Scientist: The target is a DUF4314 domain-containing protein from Eubacteriales, and the binder is a nanobody.

Target sequence: MGFPKRKIVEKIRKDYPVGCEVVLDRMEDVQAPPVGTHGTVKSVDDTGSIKVAWRTGGSLRVVYGEDACHRIDTDAIVKEFLDGYGKTQAGGSCPRCGSPMPHLEHHAVSRRAHLIVCDLCGTEEALEDAGMSEKKPLFTWEAWKERGK

Starting nanobody, numbered sequentially along the chain: QVQLQESGGGLVQPGGSLRLSCAASGFDIRGYAVGWFRQAPGKEREFVAASYELIGITNYADSVKGRFTISTDNAKNTVYLQMNSLNSGDTAVYYCAAVDLNFVVLNPDSVEFYWGQGTQVTVSS

Modelled complex:
């Protein structure tokens, strides 16, 4: 199986954005996680292979044409993480955009999870609910992308 | 009494430009999210562009990015939509809309728009 053409690689990158959740379907490697293991996409390289941070540890790639995975609906998983983040939230960085929030007072309560976001992000969520912006997927939030670092 | 009145629609050739205006009365546009939606025959109304000047936000639908520009003139309490590089897919009735975002933040299930009556834009050769 040869490497896919650029058009196919571009489609794989669109279908597997960084931060989305996948489940392993097939990987023939002695170090592979079990089939059914969850992982988070870290990148898609120029060969169409998907680098995944597996829940069991490690980052073996899903090799185009040899291995297989599929996306799952990450909304519930990411929301559970964000709600947990909010339980001990202190001044620092906005979980949605990463902007500084040195104090939590007078910032916005998120419409997406039980936590505080900066005023800009709160306004953007309100615009989304009003239909005046496209919704930002939860897996693109900075707190999710930076988890474990 | 809150009112929104659109103007500036018309017939234009492909590649042409139009500027839509939306004069607001009964409220200050600086305190509201204001924007444009459009509806082509047989289609659902779709988002085009929005502005919330209080914190400097502008948003555009992907289909109009780079071609359309929303702006405001606070002295005239008016919202504009500059439409460039028009194509047949832009043919629609364009509606001005306003919503109080503070109300939406506090009452997420109760979003109430003020709507204009619409202005027709037709792009044909």
């Amino acid at each position: 199986m040869g490497f896919p053409k650029r058009k196919i690689v571009e489609k794989i990158r669109k279908d597997y954005p960084v931060g989305c959740e996948v489940v392993l379907d097939r990987m023939e490697d002695v170090q592979a996680p079990p089939v059914g293991t969850h992982g988070t996409v870290k990148s898609v390289d120029d060969t169409g292979s998907i680098k995944v941070a597996w829940r069991t540890g490690g980052s073996l790639r899903v090799v185009y044409g040899e291995d297989a995975c599929h996306r799952i609906d990450t909304d519930a998983i990411v929301k559970e993480f964000l709600d947990g983040y909010g339980k001990t939230q202190a001044g620092g960085s906005c979980p949605r955009c990463g902007s500084p929030m040195p104090h939590l007072e007078h910032h916005a309560v998120s419409r997406r999870a039980h936590l505080i976001v900066c005023d800009l992000c709160g306004t953007e969520e309100a615009l989304e609910d009003a239909g005046m912006s496209e919704k930002k997927p939860l897996f693109t939030w900075e707190a999710w992308k930076e988890r474990g670092k | 009494q809150v009112q929104l009145q659109e103007s500036g629609g018309g017939l234009v050739q492909p590649g042409g430009s139009l500027r839509l205006s939306c004069a607001a009365s009964g409220f200050d546009i600086r305190g509201y999210a204001v924007g444009w939606f459009r509806q082509a025959p047989g289609k659902e109304r779709e988002f085009v562009a929005a502005s919330y000047e209080l914190i400097g936000i502008t948003n555009y639908a992907d289909s109009v990015k780079g071609r359309f520009t929303i702006s405001t003139d606070n002295a005239k309490n008016t919202v504009y939509l500059q439409m460039n590089s028009l194509n047949s897919g832009d043919t629609a009735v364009y509606y001005c809309a306003a919503v109080d975002l503070n109300f939406v933040v506090l009452n997420p299930d109760s979003v109430e728009f003020y709507w204009g009556q619409g202005t027709q834009v037709t792009v044909s050769s």

Where is the site?

Colleague: It covers a helical stretch of the target, including Thr123, Ala126, Leu127 and Ala130, and loop residues such as Arg111, Met132 and Ser133. The nanobody meets it with CDR2, CDR3 and the framework's Phe37 and Phe47. Every structure here, and every gain, loss or tie, is a computational estimate rather than a measurement.

Scientist: Suppose N59R were present, in CDR2. Would the nanobody become a poorer binder?

Colleague: No, it is predicted to be about as good as before. Asn59 hydrogen-bonds to the target's Met132 backbone and to Ser133. Arginine gives up those bonds, still rests against Ser133, and forms a salt bridge with the target's Glu124. The exchange looks even, and the starting design remains the incumbent.

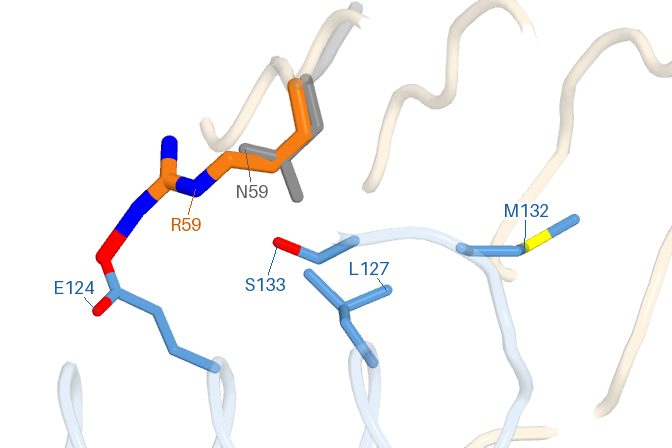
N59R near the target's Glu124, Met132 and Ser133, with the old side chain gray, the new one orange and target residues blue. Throughout, dashed lines are the polar contacts of just the one model drawn; some don't hold up in repeat predictions, and the text doesn't count them.

Scientist: Does the N59S candidate bind more tightly or more loosely than the incumbent?

Colleague: Neither; its modelled binding is about the same. Serine keeps the hydrogen bond and packing with Ser133 but loses the bond to Met132. Meanwhile the binder's Phe47 gains contact with Ser133, and its Asp62 makes a backbone hydrogen bond with the target's Glu134, which may compensate. Asn59 stays.

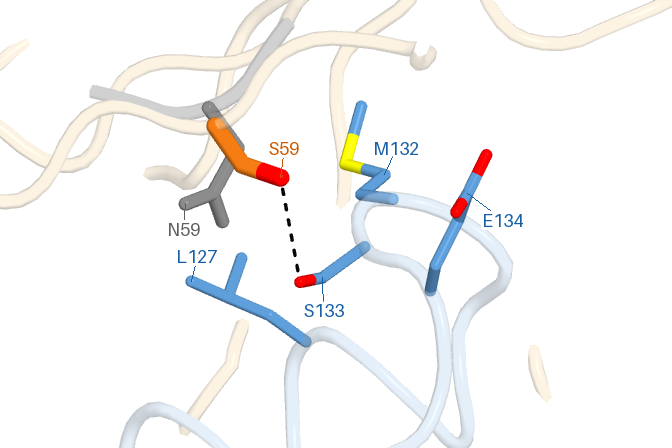
N59S beside the target's Met132, Ser133 and Glu134.

Scientist: Is binding worse or better with A97P+L101H+P108T, all in CDR3?

Colleague: Neither, by prediction, so none is kept. Leu101 lies against the target's Ala126 and Leu127, whereas the more polar histidine finds no lasting contact. Positions 97 and 108 only graze the target, before and after. New contacts may offset the loss: the binder's Phe37 meets Gly131, and its Phe103 makes a backbone hydrogen bond with Arg111.

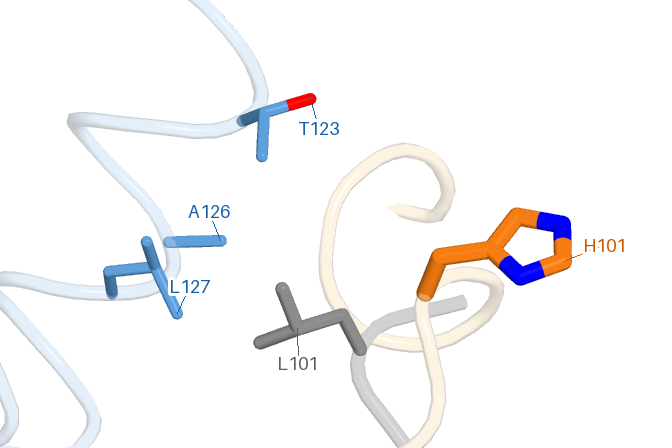
L101H with the target's Thr123, Ala126 and Leu127.

Scientist: Suppose we had N59Y. Would that make a poorer binder?

Colleague: Yes, a poorer one is predicted, and the incumbent stands. The candidate has no reliable placement on the target, so I can't say what replaces asparagine's hydrogen bonds. Since both small serine and long, flexible arginine are tolerated, I infer that a rigid ring is hard to fit beside Met132 and Ser133.

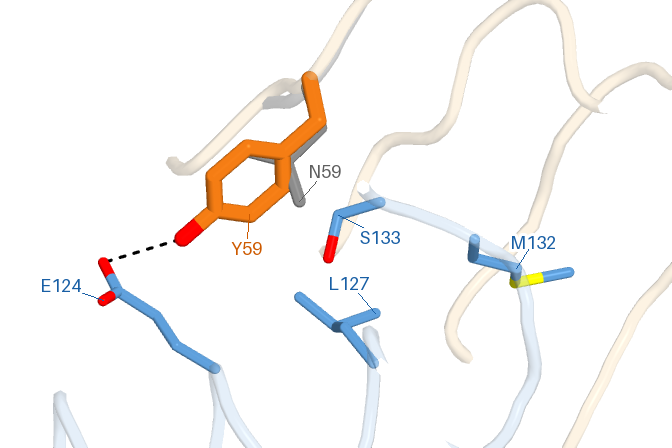
N59Y with the target's Glu124, Leu127, Met132 and Ser133.

Scientist: Does A50W+I55L+I57Y, in CDR2, tighten or loosen binding?

Colleague: It is expected to loosen it, and is dropped. In the incumbent, Ala50 touches the target's Met132, Ile55 touches Leu120 and Thr123, and Ile57 touches Leu127. The candidate's binding position is uncertain. Large aromatic rings might crowd this hydrophobic patch, but no single mutation can be blamed.

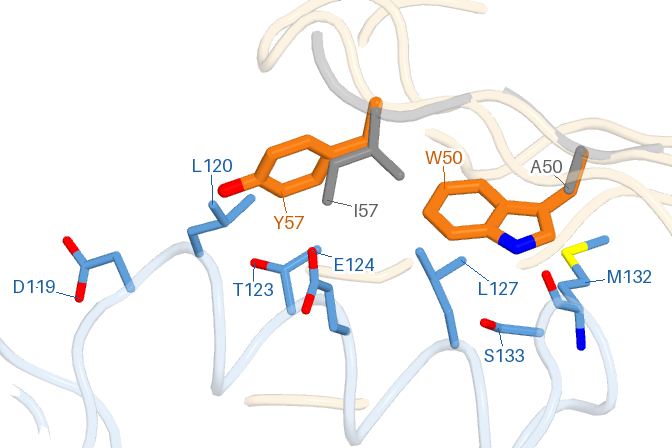
I57Y and A50W, laid onto the earlier design's pose, near the target's Thr123, Leu127 and Met132.

Scientist: Is binding worse or better with G35N+I55V+F113L?

Colleague: Far worse, in the prediction, so the incumbent holds. Gly35 in CDR1 lies at the edge of the target's Met132, and Phe113 in CDR3 presses on Ala130 and Met132. The mutations add a polar side chain near that methionine and shrink the hydrophobic ones at 55 and 113. Without a trustworthy model of the complex, the cause stays open.

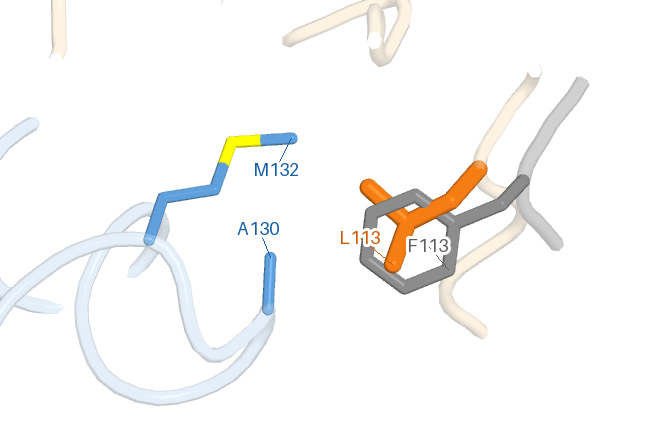
F113L beside the target's Ala130 and Met132.

Scientist: Suppose CDR3 carried S110N+V111T+F113L. Would the binder be poorer?

Colleague: No, it is predicted to be better, and it becomes the incumbent. Position 110 has no persistent contact either way. Threonine, shaped like valine but bearing a hydroxyl, keeps position 111 against the target's Ala130. Leu113 leaves Met132 and only brushes Ala130, while the binder's Phe37 gains Gly131. These contacts don't clearly explain the gain, and the credit belongs to the group. Evidently F113L isn't harmful in every setting.

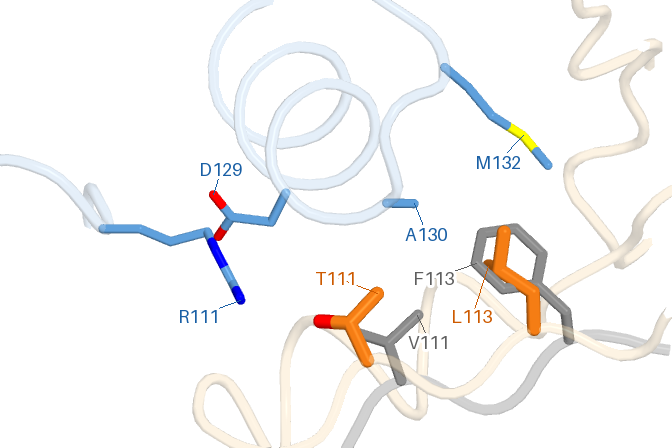
F113L and V111T with the target's Arg111, Asp129, Ala130 and Met132.

Scientist: Does L101V bind more tightly or more loosely than this new incumbent?

Colleague: Neither; computed binding is similar, and Leu101 stays. The shorter valine trades the target's Ala126 and Leu127 for Thr123, while the binder's Val99 picks up Ala130 and its Thr111 picks up Asp129. CDR3 seems able to redistribute its packing along the helix.

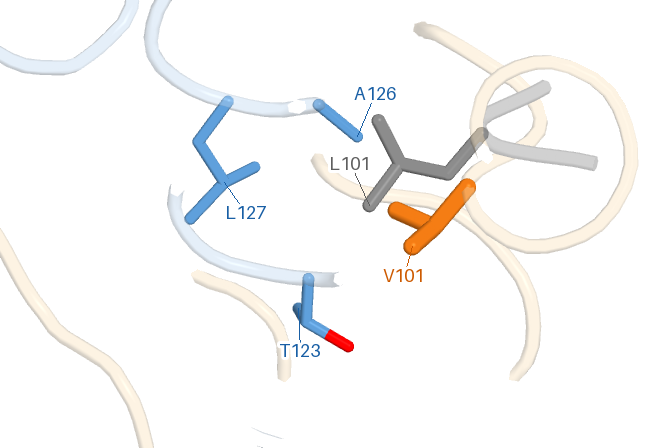
L101V with the target's Thr123, Ala126 and Leu127.

Scientist: Is binding worse or better with A50L?

Colleague: Worse, as modelled, so it isn't kept. Leucine reaches the target's Leu127 as well as Met132, the binder's Asn110 gains a backbone hydrogen bond with Arg111, and Thr111 meets Asp129. But in CDR2, Ile55 loses Thr123 and Ile57 loses Leu127. The branched side chain may win its place at its neighbours' expense.

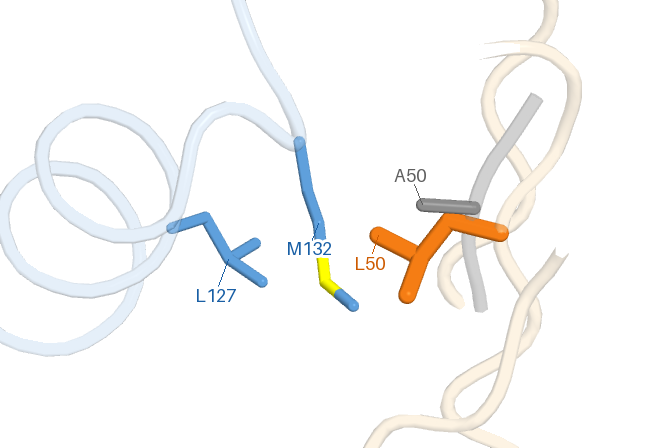
A50L beside the target's Leu127 and Met132.

Scientist: Suppose A33L were present, in CDR1. Would we have a poorer binder?

Colleague: Yes, a much poorer one by prediction, and Ala33 stays. Alanine sits just at the margin of the target's Leu127 and Met132, and with leucine no convincing bound arrangement emerges. I suspect that such light contact doesn't mean there is spare room.

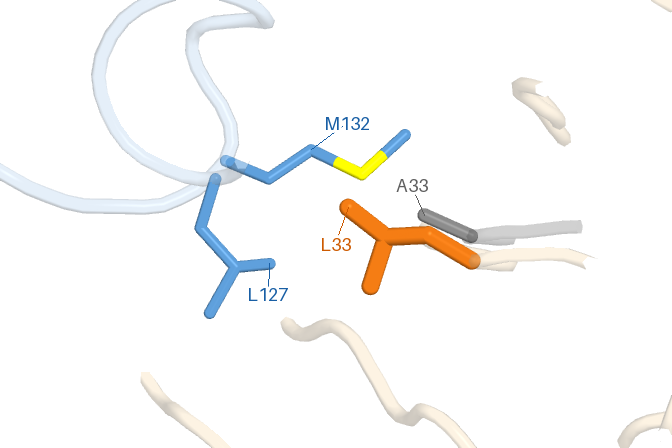
A33L beside the target's Leu127 and Met132.

Scientist: Does L113P bind more tightly or more loosely?

Colleague: Neither; it is expected to bind about as well, and Leu113 stays. Leucine's faint contact with the target's Ala130 disappears with proline, and the binder's Val104 comes off Ala126. Neither contact appears to matter much here.

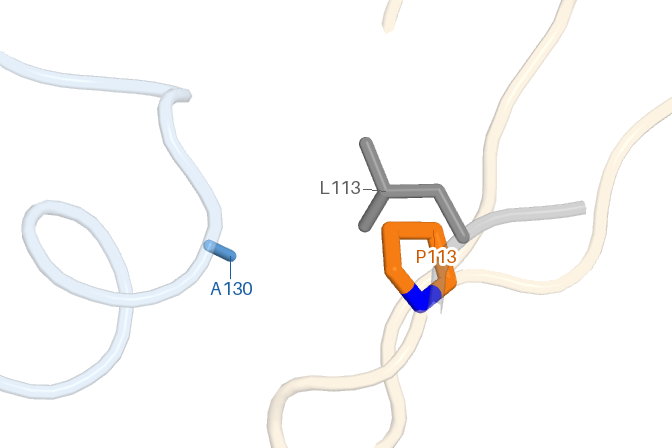
L113P near the target's Ala130.

Scientist: Is binding worse or better with A50M?

Colleague: Better, according to the prediction, and this candidate takes over as incumbent. Like leucine, methionine extends from the target's Met132 to Leu127, but without dislodging the Ile55 and Ile57 contacts. The binder's Thr111 gains Asp129, and its Val104 loses Ala126. An unbranched, flexible chain probably fills the space that alanine leaves while bending around its neighbours.

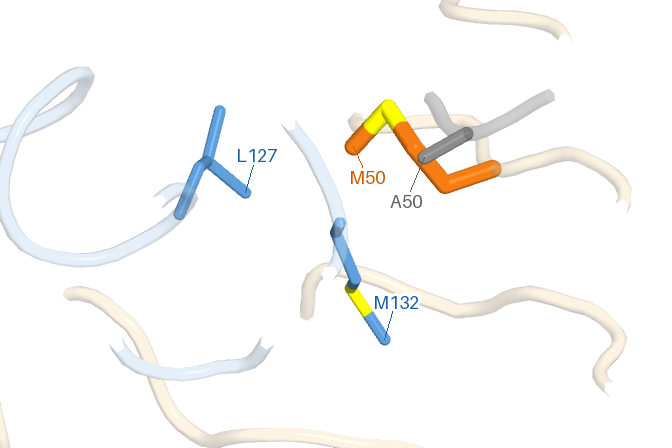
A50M beside the target's Leu127 and Met132.

Scientist: Suppose we add V104A, in CDR3. Would the binder become poorer?

Colleague: No, the prediction is a better one, so the mutation is carried forward. Position 104 keeps its backbone hydrogen bond with the target's Arg111, which doesn't require valine's side chain, and valine has already lost its packing on Ala126. The binder's Pro108 now meets the target's Val109. Perhaps removing bulk lets the loop settle closer.

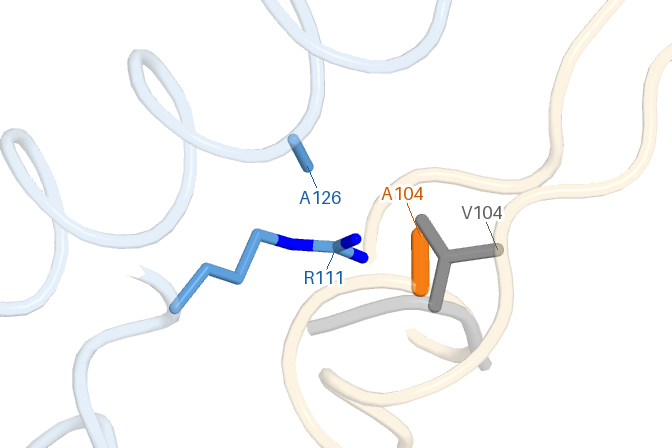
V104A with the target's Arg111 and Ala126.

Scientist: Does V105L, next door, tighten or loosen binding?

Colleague: Neither, in the model, so Val105 remains. Valine skims the target's Ala108, Arg111, Gly122, Thr123 and Ala126, while leucine settles against Gly122. That firmer local contact brings no evident benefit.

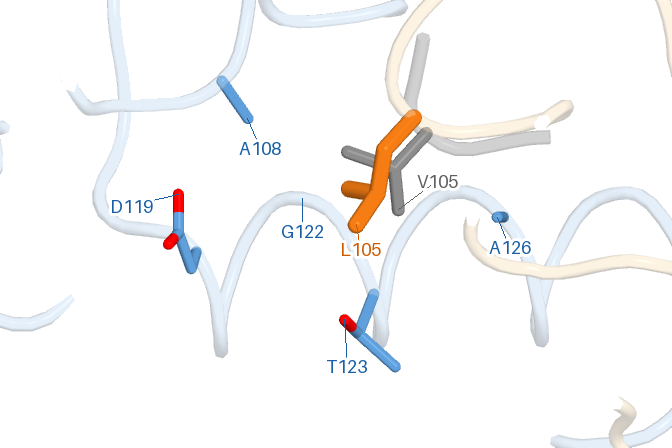
V105L among the target's Ala108, Gly122, Thr123 and Ala126.

Scientist: Is binding worse or better with A33L on the present incumbent?

Colleague: Far worse again, as computed, and it is dropped. Alanine still lightly touches the target's Leu127 and Met132, and the leucine candidate again lacks a dependable placement. The same result on both backgrounds suggests that space here is tight.

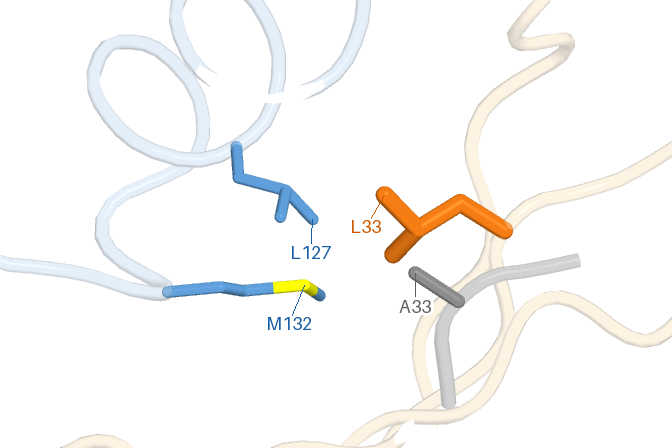
A33L with the target's Leu127 and Met132.

Scientist: Which design comes out best overall?

Colleague: The one carrying A50M+V104A+S110N+V111T+F113L. It is predicted to bind far better than the start, though its modelled interface is only moderately confident.

Final sequence: QVQLQESGGGLVQPGGSLRLSCAASGFDIRGYAVGWFRQAPGKEREFVAMSYELIGITNYADSVKGRFTISTDNAKNTVYLQMNSLNSGDTAVYYCAAVDLNFAVLNPDNTELYWGQGTQVTVSS

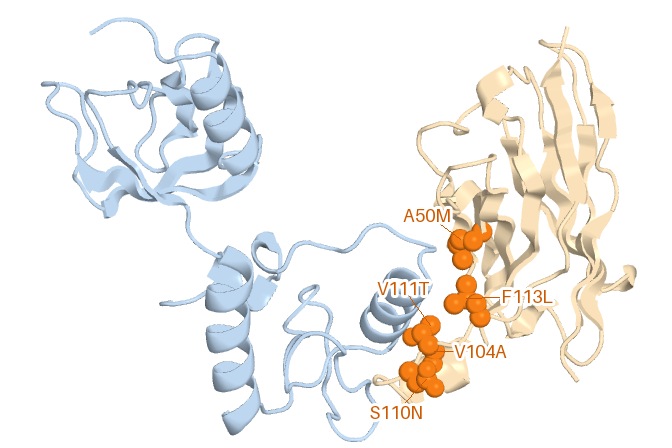
The final complex, with the target pale blue, the binder pale orange and side chains that differ from the start as orange spheres.

Scientist: So what does this target want from a binder?

Colleague: The predictions favor hydrophobic cover for its Met132 and Leu127. The binder's Phe37, Phe47, Met50 and Val99 surround Met132, while Met50, Ile57 and Leu101 cover Leu127 and Tyr52 rests on Thr123. At 50, flexible methionine is preferred to alanine or leucine.

Around that patch, they favor a small residue at 104 and polar contacts with the target's Arg111, made through backbone hydrogen bonds at 104 and 108 and by Thr111, which also lies against Asp129 and Ala130. Position 59 accepts asparagine, serine or arginine, and 101, 105 and 113 allow some variation.

They argue against leucine at 33 or 50 and tyrosine at 59. The combinations that put aromatic rings at 50 and 57, or asparagine at 35, also fare poorly, though those mutations aren't isolated. Added bulk seems to help only where it fits without displacing its neighbours.